User: The target is molybdopterin synthase catalytic subunit, from Alphaproteobacteria. Here are the two sequences.
Target: MLELRERAVGHGALVSFEGIVRPVTKQGEALDRLVLDHHPRMTASSLDRIARDGAARFDVRALSVVHRAGAMVPGEIIVLVAVASDHRRDAFRCADYLMDRLKTEAVFWKREQGPFGERWIEPTQRDTEDRERWNEENAGY
Starting binder, the first parent sequence: DNVLTVVAPDPDDDEEPVVPGDLRPSADSASTLRVTIERRDGRLTATLEVELNGRRYRGRVRLRRR

The predicted pose of the binder on its target:
């Protein structure tokens, strides 16, 4: 974060987002751990592709995507997205775009662990709809 | 399939490149993946850093389509 902020001094806008492990599941249950399994090569290539696409699509000067994998407890940061641009609108839109892509396209297998046992998590219909809003009328762009 | 190819890091940095070929996750380790992109003079420069099992790898990622 600080490093990207230093790069942003000459650019006018910096937008950042942090996804943080919540202490409660969507079902209202206590969460002990969020576990993200991955194949590092596939995950790295998906993050790289998402980041490059964001930088090509929006007028931004720099961006950073940092994603953790493995077991995490409530309060830990899962993902950080930061975008520097001369234009606040491009910074906001790019950060939003990156997160929508990450939620559905980053190659992770997610599970929640808690007193309830263990549950695999899939992207929601809302996540999918949020991703698809970046397509022109969903015609394959 | 995409093929991840690791490029040697900055000449002033002797750190190992990003692990070639397939990486295998450890059940007990956390991993951190960082992609940083910077636009300079209309060109995009990308840096990938991966930390696995406490070891840090850095380099460029090139994807080859099959």
């Amino acid at each position: 974060m600080l490093e990207l902020r230093e790069r942003a001094v000459g650019h006018g806008a910096l937008v950042s987002f942090e996804g943080i492990v919540r202490p409660v599941t969507k079902q209202g249950e206590a969460l002990d751990r969020l576990v993200l399994d991955h194949h590092p090569r596939m995950t790295a290539s998906s993050l790289d592709r998402i980041a490059r696409d964001g930088a090509a699509r929006f007028d931004v000067r720099a961006l950073s995507v940092v994603h953790r994998a493995g077991a995490m407890v409530p309060g830990e940061i899962i993902v950080l997205v930061a975008v520097a641009s001369d234009h606040r609108r491009d910074a906001f839109r790019c950060a939003d775009y990156l997160m929508d892509r990450l939620k559905t396209e980053a190659v992770f297998w997610k599970r929640e662990q808690g007193p309830f046992g263990e549950r695999w998590i899939e992207p929601t219909q809302r996540d999918t709809e949020d991703r698809e809003r970046w397509n022109e009328e969903n015609a394959g762009y | 399939d995409n093929v991840l190819t690791v490029v040697a890091p900055d000449p002033d940095d002797d750190e190992e490149p990003v692990v070639p070929g397939d990486l295998r996750p450890s059940a007990d380790s956390a991993s951190t993946l960082r992609v940083t992109i910077e636009r300079r003079d209309g060109r995009l420069t990308a840096t990938l850093e991966v930390e696995l099992n406490g070891r840090r790898y850095r380099g460029r990622v090139r994807l080859r389509r099959r």
The structures here, and every statement about better or worse binding, are computed predictions rather than measurements. Quick sanity check on the first candidate, with histidine in place of Leu23, glycine in place of Ile37 and glutamine in place of Arg39: predicted gain, loss, or wash?

Advisor: A predicted loss, so the parent sequence stays. In the parent, the binder's loop residue Leu23 rests on the target's Pro40. Ile37 and Arg39 sit on the binder's first strand, which pairs with a target strand. Ile37 fills a greasy patch formed by the target's Ala51, Ala55 and Leu63, beside Arg52, while the Arg39 side chain hydrogen-bonds to the backbone of Ala55 and Val60. The variant can't be modelled reliably, so its new contacts are unknown. Glycine has no side chain to fill that patch, which may be part of the cost, but the three mutations aren't separated.

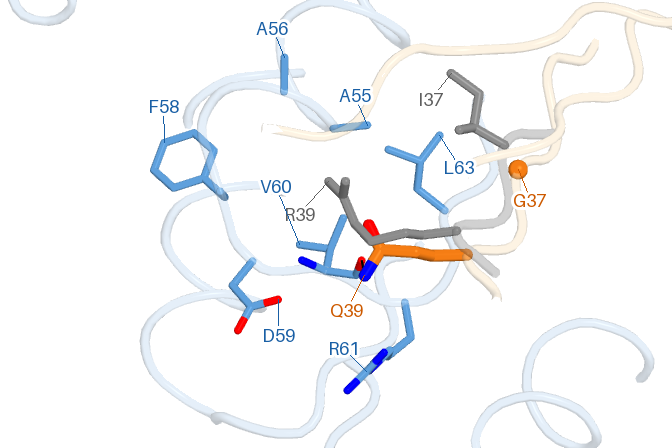
Glycine in place of Ile37 and glutamine in place of Arg39, near the target's Ala55, Val60, Arg61 and Leu63; old side chains are gray, new ones orange and target residues blue. The close-ups each come from a single predicted structure, whose polar contacts are dashed; only those that persist from model to model count as bonds in the text.

User: Back to that parent, then. Is it true, as my colleague thinks, that the variant with serine in place of Asn2 and methionine in place of Arg34 is predicted to bind the target more poorly?

Advisor: No, predicted binding is comparable, and neither mutation is kept. Asn2, in a loop, only grazes the target's Ser45 and Arg49, and serine makes no lasting contact. Arg34, on the first strand, lies against the target's Val66, and so does methionine. Probably the long, flexible part of either side chain is enough to cover that valine.

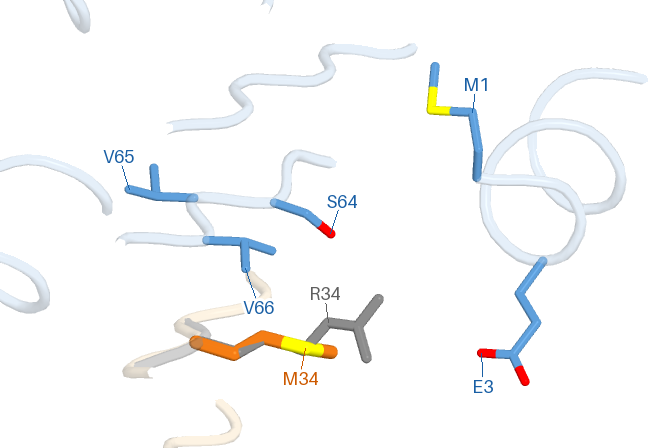
Methionine in place of Arg34, near the target's Ser64, Val65 and Val66.

User: What is predicted to happen to binding with threonine in place of Ser31, alanine in place of Leu33 and alanine in place of Ile37?

Advisor: It likely goes down, and the parent sequence stands. All three residues lie on the first strand, and their backbones pair with the target's Ala69, His67 and Leu63 in turn. The Leu33 side chain also covers the target's Thr43, Ala44 and Leu47. The variant has no dependable model. Two large greasy side chains are cut to alanine at once, so lost hydrophobic contact is a fair inference, though threonine's share can't be told apart.

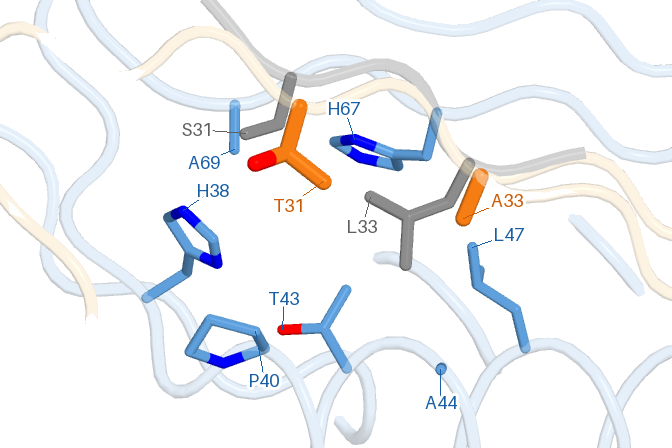
Alanine in place of Leu33 and threonine in place of Ser31, near the target's Thr43, Ala44, Leu47, His67 and Ala69.

User: Summarise the predicted binding consequence of glutamic acid in place of Asp22, glutamine in place of Leu33 and histidine in place of Ala46.

Advisor: Unaltered binding, as far as the prediction can tell, so nothing is carried forward. Residue 22 has no steady contact before or after. Gln33 still covers the target's Thr43, Ala44 and Leu47, and adds a side-chain hydrogen bond to the backbone of Ala44. On the second strand, Ala46 merely brushes the target's Asp48 and Arg52, whereas His46 hydrogen-bonds to Asp48. Elsewhere, the binder's Leu44 lets go of the target's Ala55. New polar contacts may be offsetting lost greasy ones.

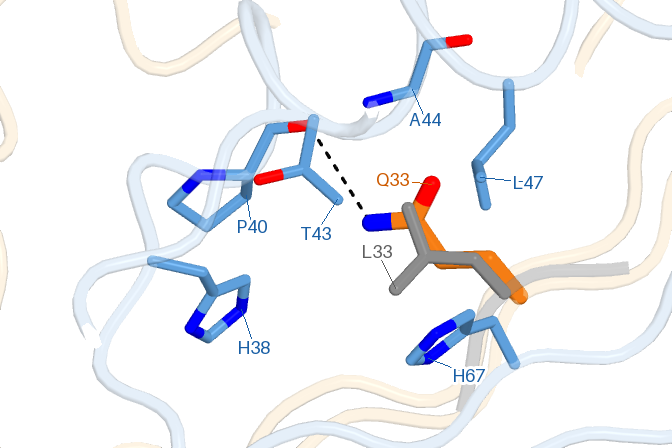
Glutamine in place of Leu33, near the target's Thr43, Ala44, Leu47 and His67.

User: Quick sanity check on aspartic acid in place of Thr32, serine in place of Arg34 and isoleucine in place of Arg39: predicted gain, loss, or wash?

Advisor: Loss, on the prediction, and the parent sequence is unchanged. Thr32 has only light contact with the target's Val66, His67 and Arg68. Arg34 covers Val66, and Arg39 reaches the backbone of Ala55 and Val60. The new contacts can't be read with confidence. Isoleucine can't form side-chain hydrogen bonds, so those from Arg39 must go, but the other two mutations could matter as much.

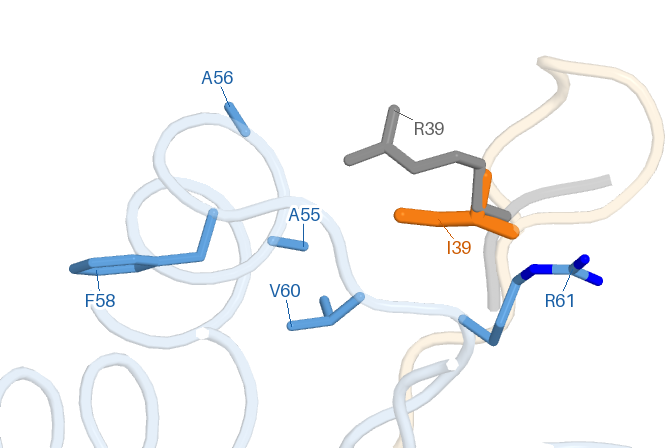
Isoleucine in place of Arg39, near the target's Ala55, Val60 and Arg61.

User: Is it true, as my colleague thinks, that isoleucine in place of Val35, methionine in place of Arg39 and alanine in place of Leu44 together give poorer predicted binding than the parent?

Advisor: No, the two are predicted to be comparable, and the parent stays. Val35, mid-strand, nestles against the target's Leu47, Asp48 and Ala51, while Leu44 on the second strand touches Ala55. Isoleucine keeps the greasy, branched character of valine, which may help it fit. The variant's model is too uncertain to show how Met39 and Ala44 sit, or why their lost contacts cost so little.

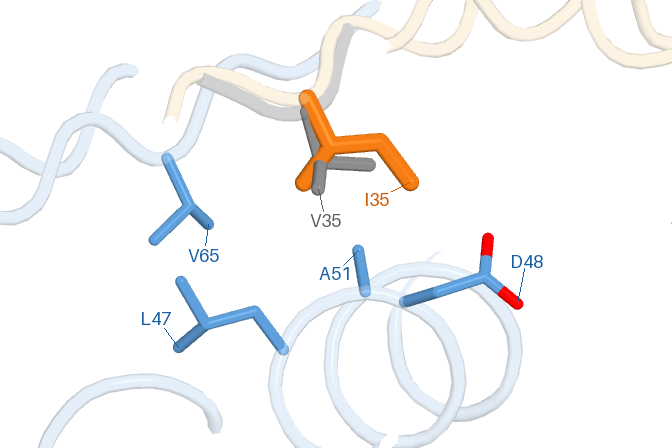
Isoleucine in place of Val35, near the target's Leu47, Asp48, Ala51 and Val65.

User: What is predicted to happen to binding with phenylalanine in place of Arg34, glycine in place of Asp41 and glutamic acid in place of Leu52?

Advisor: It likely stays put, so the parent sequence is kept. Arg34 lies over the target's Val66, Asp41 has no steady contact, and Leu52 on the second strand rests on Pro40. Phenylalanine could plausibly cover Val66 with its greasy ring, but no reliable model confirms that, or shows where Glu52 goes.

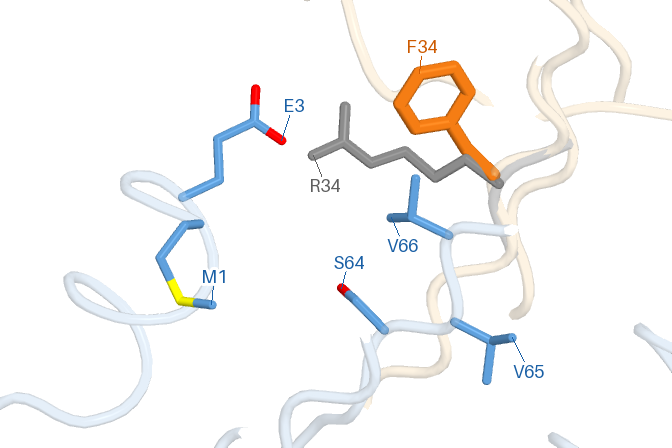
Phenylalanine in place of Arg34, near the target's Ser64, Val65 and Val66.

User: Summarise the predicted binding consequence of glutamine in place of Pro25, leucine in place of Val35 and isoleucine in place of Leu52.

Advisor: Unaltered binding is predicted, and none of the three is adopted. Pro25, in a loop, lightly touches the target's His38 and Pro40. The changes at 35 and 52 swap one greasy side chain for another, which probably suits the surfaces they face: Leu47 and Ala51 for the first, Pro40 for the second. The new contacts themselves remain unresolved.

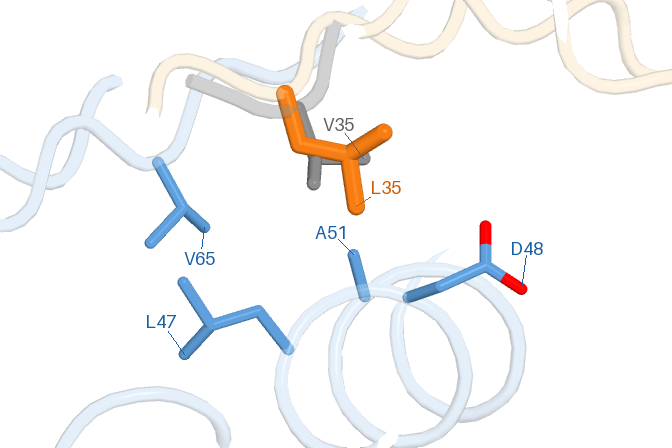
Leucine in place of Val35, near the target's Leu47, Asp48, Ala51 and Val65.

User: Quick sanity check on valine in place of Leu33, serine in place of Arg39 and glutamine in place of Leu63: predicted gain, loss, or wash?

Advisor: A wash, by the prediction, so the parent sequence holds. Valine is shorter than leucine but still greasy, so it may keep some cover over the target's Thr43, Ala44 and Leu47. Ser39 is too short to replace everything Arg39 does, and Leu63, in a loop near the binder's end, only skims the target's Asp48. With no trustworthy model, the even result isn't really explained.

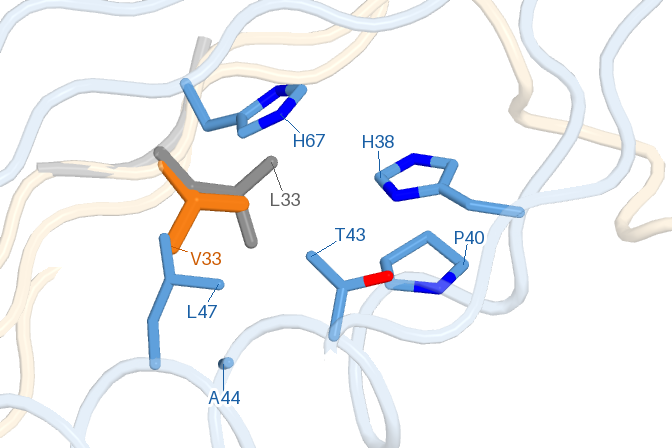
Valine in place of Leu33, near the target's Thr43, Ala44, Leu47 and His67.

User: Is it true, as my colleague thinks, that the variant with serine in place of Ala30, phenylalanine in place of Leu33 and isoleucine in place of Leu48 is predicted to bind more poorly?

Advisor: No, predicted binding is comparable, and the parent remains. Phe33 keeps leucine's contacts with the target's Thr43, Ala44 and Leu47, and its larger ring also reaches His38 and Pro40. On the second strand, Ile48 moves from the target's Ala44 to Asp48, a less natural partner for a greasy side chain, which may offset that. Residue 30 grazes the target either way.

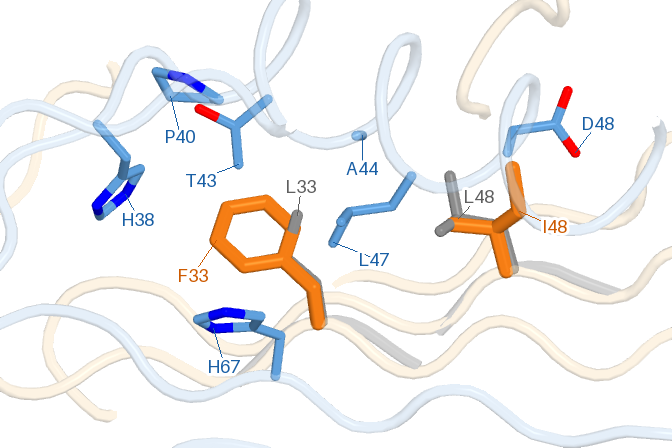
Phenylalanine in place of Leu33 and isoleucine in place of Leu48, near the target's His38, Pro40, Ala44, Leu47 and Asp48.

User: What is predicted to happen to binding with alanine in place of Gly21 and glutamic acid in place of Arg39?

Advisor: It likely goes up, by a large margin, and both mutations enter the parent sequence. Arg39 pairs through its backbone with the target's Arg61, placing two positive side chains together. Glu39 keeps that pairing and adds a salt bridge to Arg61, giving up the side-chain hydrogen bonds to Ala55 and Val60. Opposite charges are the likeliest reason for the gain. Ala21 also settles against the target's Arg41, though, and nearby Val19 and Arg24 gain contacts with Pro40, Arg41 and His39, so the credit can't be divided.

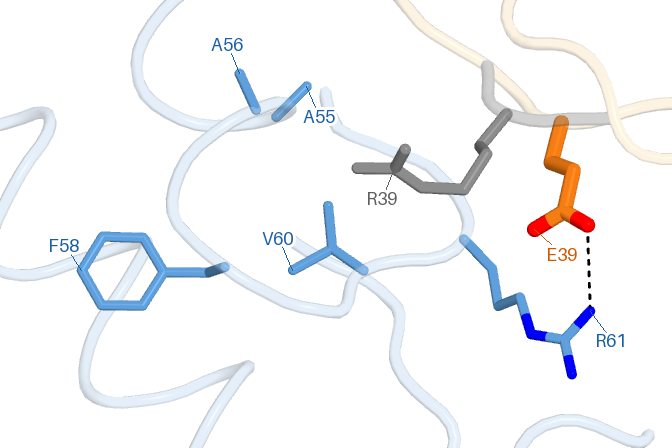
Glutamic acid in place of Arg39, near the target's Ala55, Val60 and Arg61.

User: On that new parent, summarise the predicted binding consequence of leucine in place of Glu15, proline in place of Ala27 and phenylalanine in place of Leu33.

Advisor: Enhanced binding is predicted, again by a large margin, and all three are carried forward. Phe33 now covers the target's Pro40 and Leu47 as well as His38, Thr43 and Ala44. In the loop before the first strand, the backbone of Leu15 hydrogen-bonds to the target's Asp48, that of Asp13 does so to Arg52, and Glu16 meets Arg41 and Ser45. Pro27 has no steady contact. The same phenylalanine made little difference in its earlier company, so it can't be given the whole gain; the newly engaged loop may contribute.

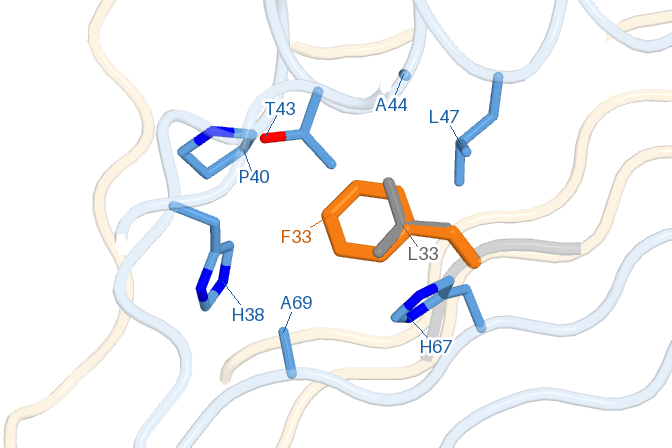
Phenylalanine in place of Leu33, near the target's His38, Pro40, Thr43, Ala44 and Leu47.

User: Quick sanity check against this parent: phenylalanine in place of Leu23, lysine in place of Arg24 and tyrosine in place of Leu48. Predicted gain, loss, or wash?

Advisor: Loss, and a large one by the prediction; the parent sequence stays. Phe23 still rests on the target's Pro40. Tyr48 trades the greasy contact with Ala44 for hydrogen bonds to Asp48 and Arg52. Lys24, however, loses Arg24's hydrogen bond to His39, and the backbones of Pro17 and Val19 lose theirs to Arg41. Those lost loop contacts may outweigh the new bonds, though which mutation disturbs them is unclear.

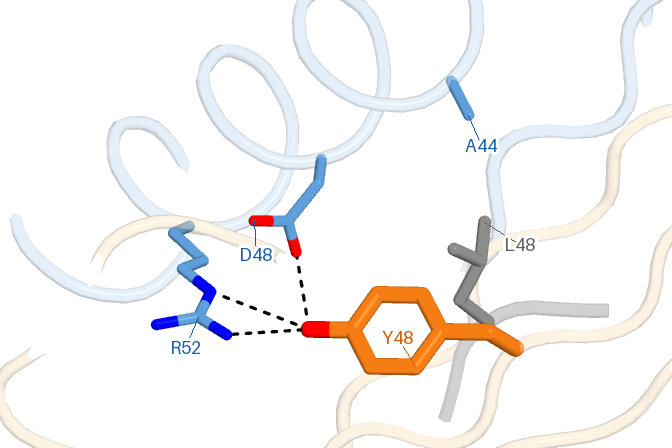
Tyrosine in place of Leu48, near the target's Ala44, Asp48 and Arg52.

User: Is it true, as my colleague thinks, that arginine in place of Glu16, isoleucine in place of Pro17 and alanine in place of Leu63 give poorer predicted binding than the parent?

Advisor: Yes, your colleague is right, and the predicted drop is large, so the parent is kept. Glu16 lies against the target's Arg41, Ala44 and Ser45, and the Pro17 backbone hydrogen-bonds to Arg41. Their replacements hold no steady contact, and Ala63 only skims Arg52, where Leu63 had covered it. A positive Arg16 is probably repelled by Arg41, but the effects of the three mutations aren't separated.

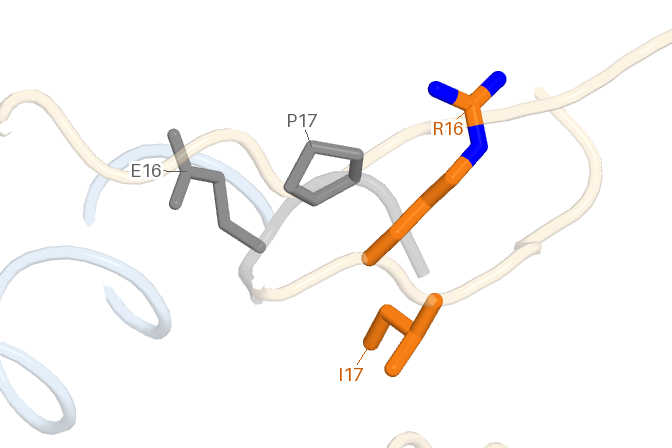
Arginine in place of Glu16 and isoleucine in place of Pro17, with the old binder laid onto the new pose and no target residue close enough to be drawn.

User: What is predicted to happen to binding with phenylalanine in place of Glu16, methionine in place of Phe33 and methionine in place of Leu52?

Advisor: It likely stays put, and the parent sequence is unchanged. Phe16 keeps the contacts with the target's Arg41, Ala44 and Ser45 while removing a negative charge that sat close to Asp48. Met33 still covers Pro40, Thr43 and Ala44 but gives up His38 and Leu47. Met52 stays on Pro40. Relief at 16 may balance the thinner cover at 33.

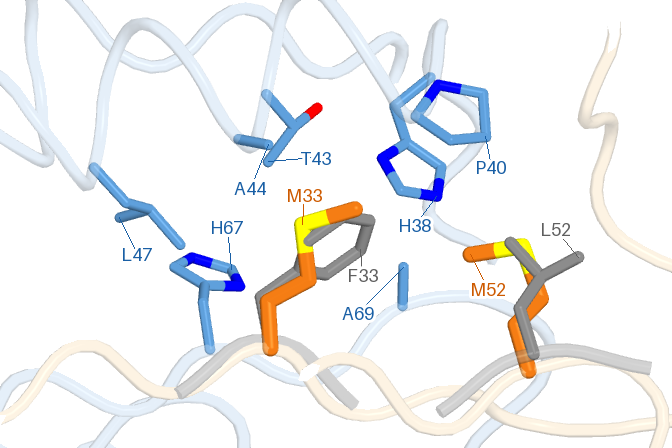
Methionine in place of Phe33 and methionine in place of Leu52, near the target's His38, Pro40, Thr43, Ala44 and Leu47.

User: Summarise the predicted binding consequence of alanine in place of Phe33, proline in place of Glu38 and arginine in place of Glu39.

Advisor: Reduced binding is predicted, by a large margin, and the parent stays. Phe33 covers five target residues from His38 to Leu47, Glu38 touches Ala62, and Glu39 holds its salt bridge to Arg61. The variant has no dependable model. Alanine is far too small to replace the phenylalanine ring, a likely cost, but proline within the strand and the reversed charge at 39 are confounded with it.

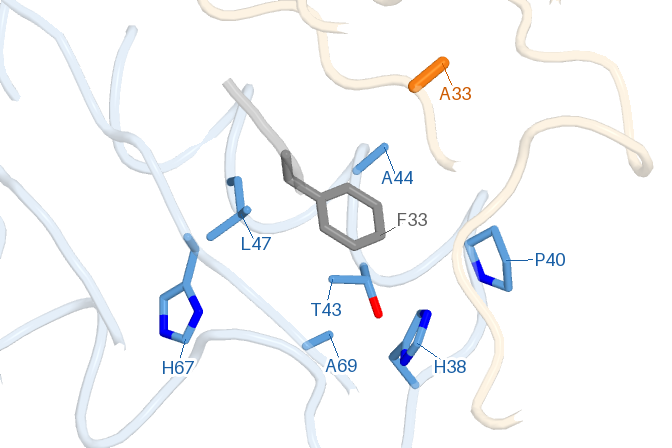
Alanine in place of Phe33, with the variant laid onto the earlier design's pose, near the target's His38, Pro40, Thr43, Ala44 and Leu47.

User: Quick sanity check on valine in place of Ser31, leucine in place of Arg34 and glutamic acid in place of Ala46: predicted gain, loss, or wash?

Advisor: Loss, again predicted to be large, so the parent stands. Val31 keeps its backbone pairing with the target's Ala69 but can't make the side-chain hydrogen bond that Ser31 makes to His38. Leu34 has only slight contact with Val65 and Val66. Glu46 gains a salt bridge to Arg52, yet sits near the like-charged Asp48. The whole binder also shifts, and Asp13 and Glu16 lose their loop contacts, so no single mutation can be blamed.

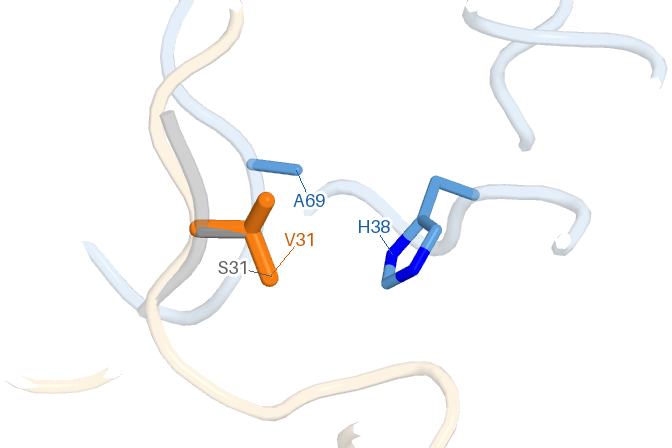
Valine in place of Ser31, near the target's His38 and Ala69.

User: Is it true, as my colleague thinks, that alanine in place of Asp13, glutamic acid in place of Ser29 and glutamic acid in place of Arg43 give poorer predicted binding?

Advisor: No, it is predicted to bind more strongly, a plain gain, and all three mutations join the parent sequence. The contacts don't explain why. Ala13 keeps the backbone hydrogen bond to the target's Arg52, Glu29 only grazes Ala69 and Gly70, and residue 43 has no steady contact before or after. Elsewhere Ala21 drops away from Arg41, and the binder's Arg40 ends up near the like-charged Arg7.

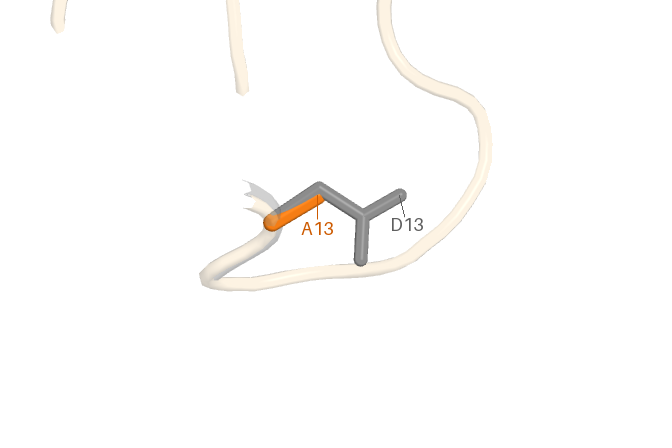
Alanine in place of Asp13, with no target residue close enough to be drawn.

User: Which sequence is the best overall, then?

Advisor: That last candidate, predicted to bind far better than the starting design. It carries Ala13, Leu15, Ala21, Pro27, Glu29, Phe33, Glu39 and Glu43.
Best design: DNVLTVVAPDPDADLEPVVPADLRPSPDEASTFRVTIEERDGELTATLEVELNGRRYRGRVRLRRR

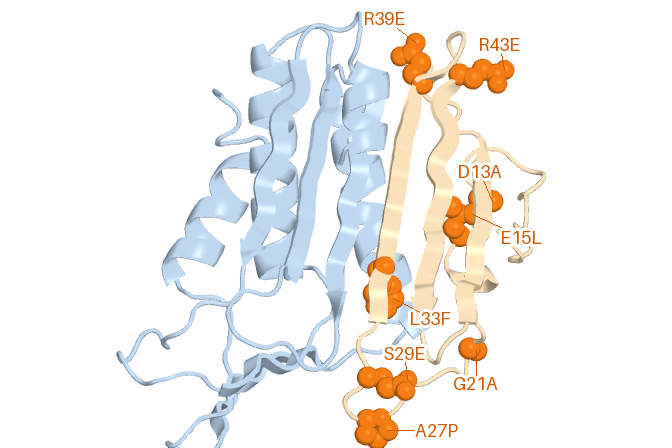
The whole final complex, with the target pale blue, the binder pale orange and the side chains that differ from the start shown as orange spheres.

User: So what does this target want from a binder?

Advisor: The predictions favor a first strand that pairs with the target's strand from Arg61 to Ala69 while greasy side chains cover the neighboring helices. Position 33 wants a sizeable side chain over Pro40, Thr43, Ala44 and Leu47. Phenylalanine reaches furthest, and leucine, methionine, valine and even glutamine appear in candidates that hold level, but both containing alanine fall. Position 35 accepts valine, isoleucine or leucine. Position 37 is best left as isoleucine, since glycine and alanine each appear in a weaker candidate, though never alone.

At 39, facing Arg61, glutamic acid is favored, and restoring arginine coincides with a large loss. Serine at 31 can hydrogen-bond to His38; threonine and valine both come with losses, always in company.

The loop from 12 to 19 matters through its backbone bonds to Arg41 and Arg52. Within it, position 16 takes glutamic acid or phenylalanine, while arginine is best avoided beside Arg41. Arg24 is worth keeping for His39. Leucine at 23 and 52 suits Pro40, with 52 the more clearly tolerant of change.

Above all, avoid placing positive charge against Arg41 or Arg61, or shrinking the greasy side chains at the center. Most mutations were tested in groups, so these are leanings of the predictions, not settled rules.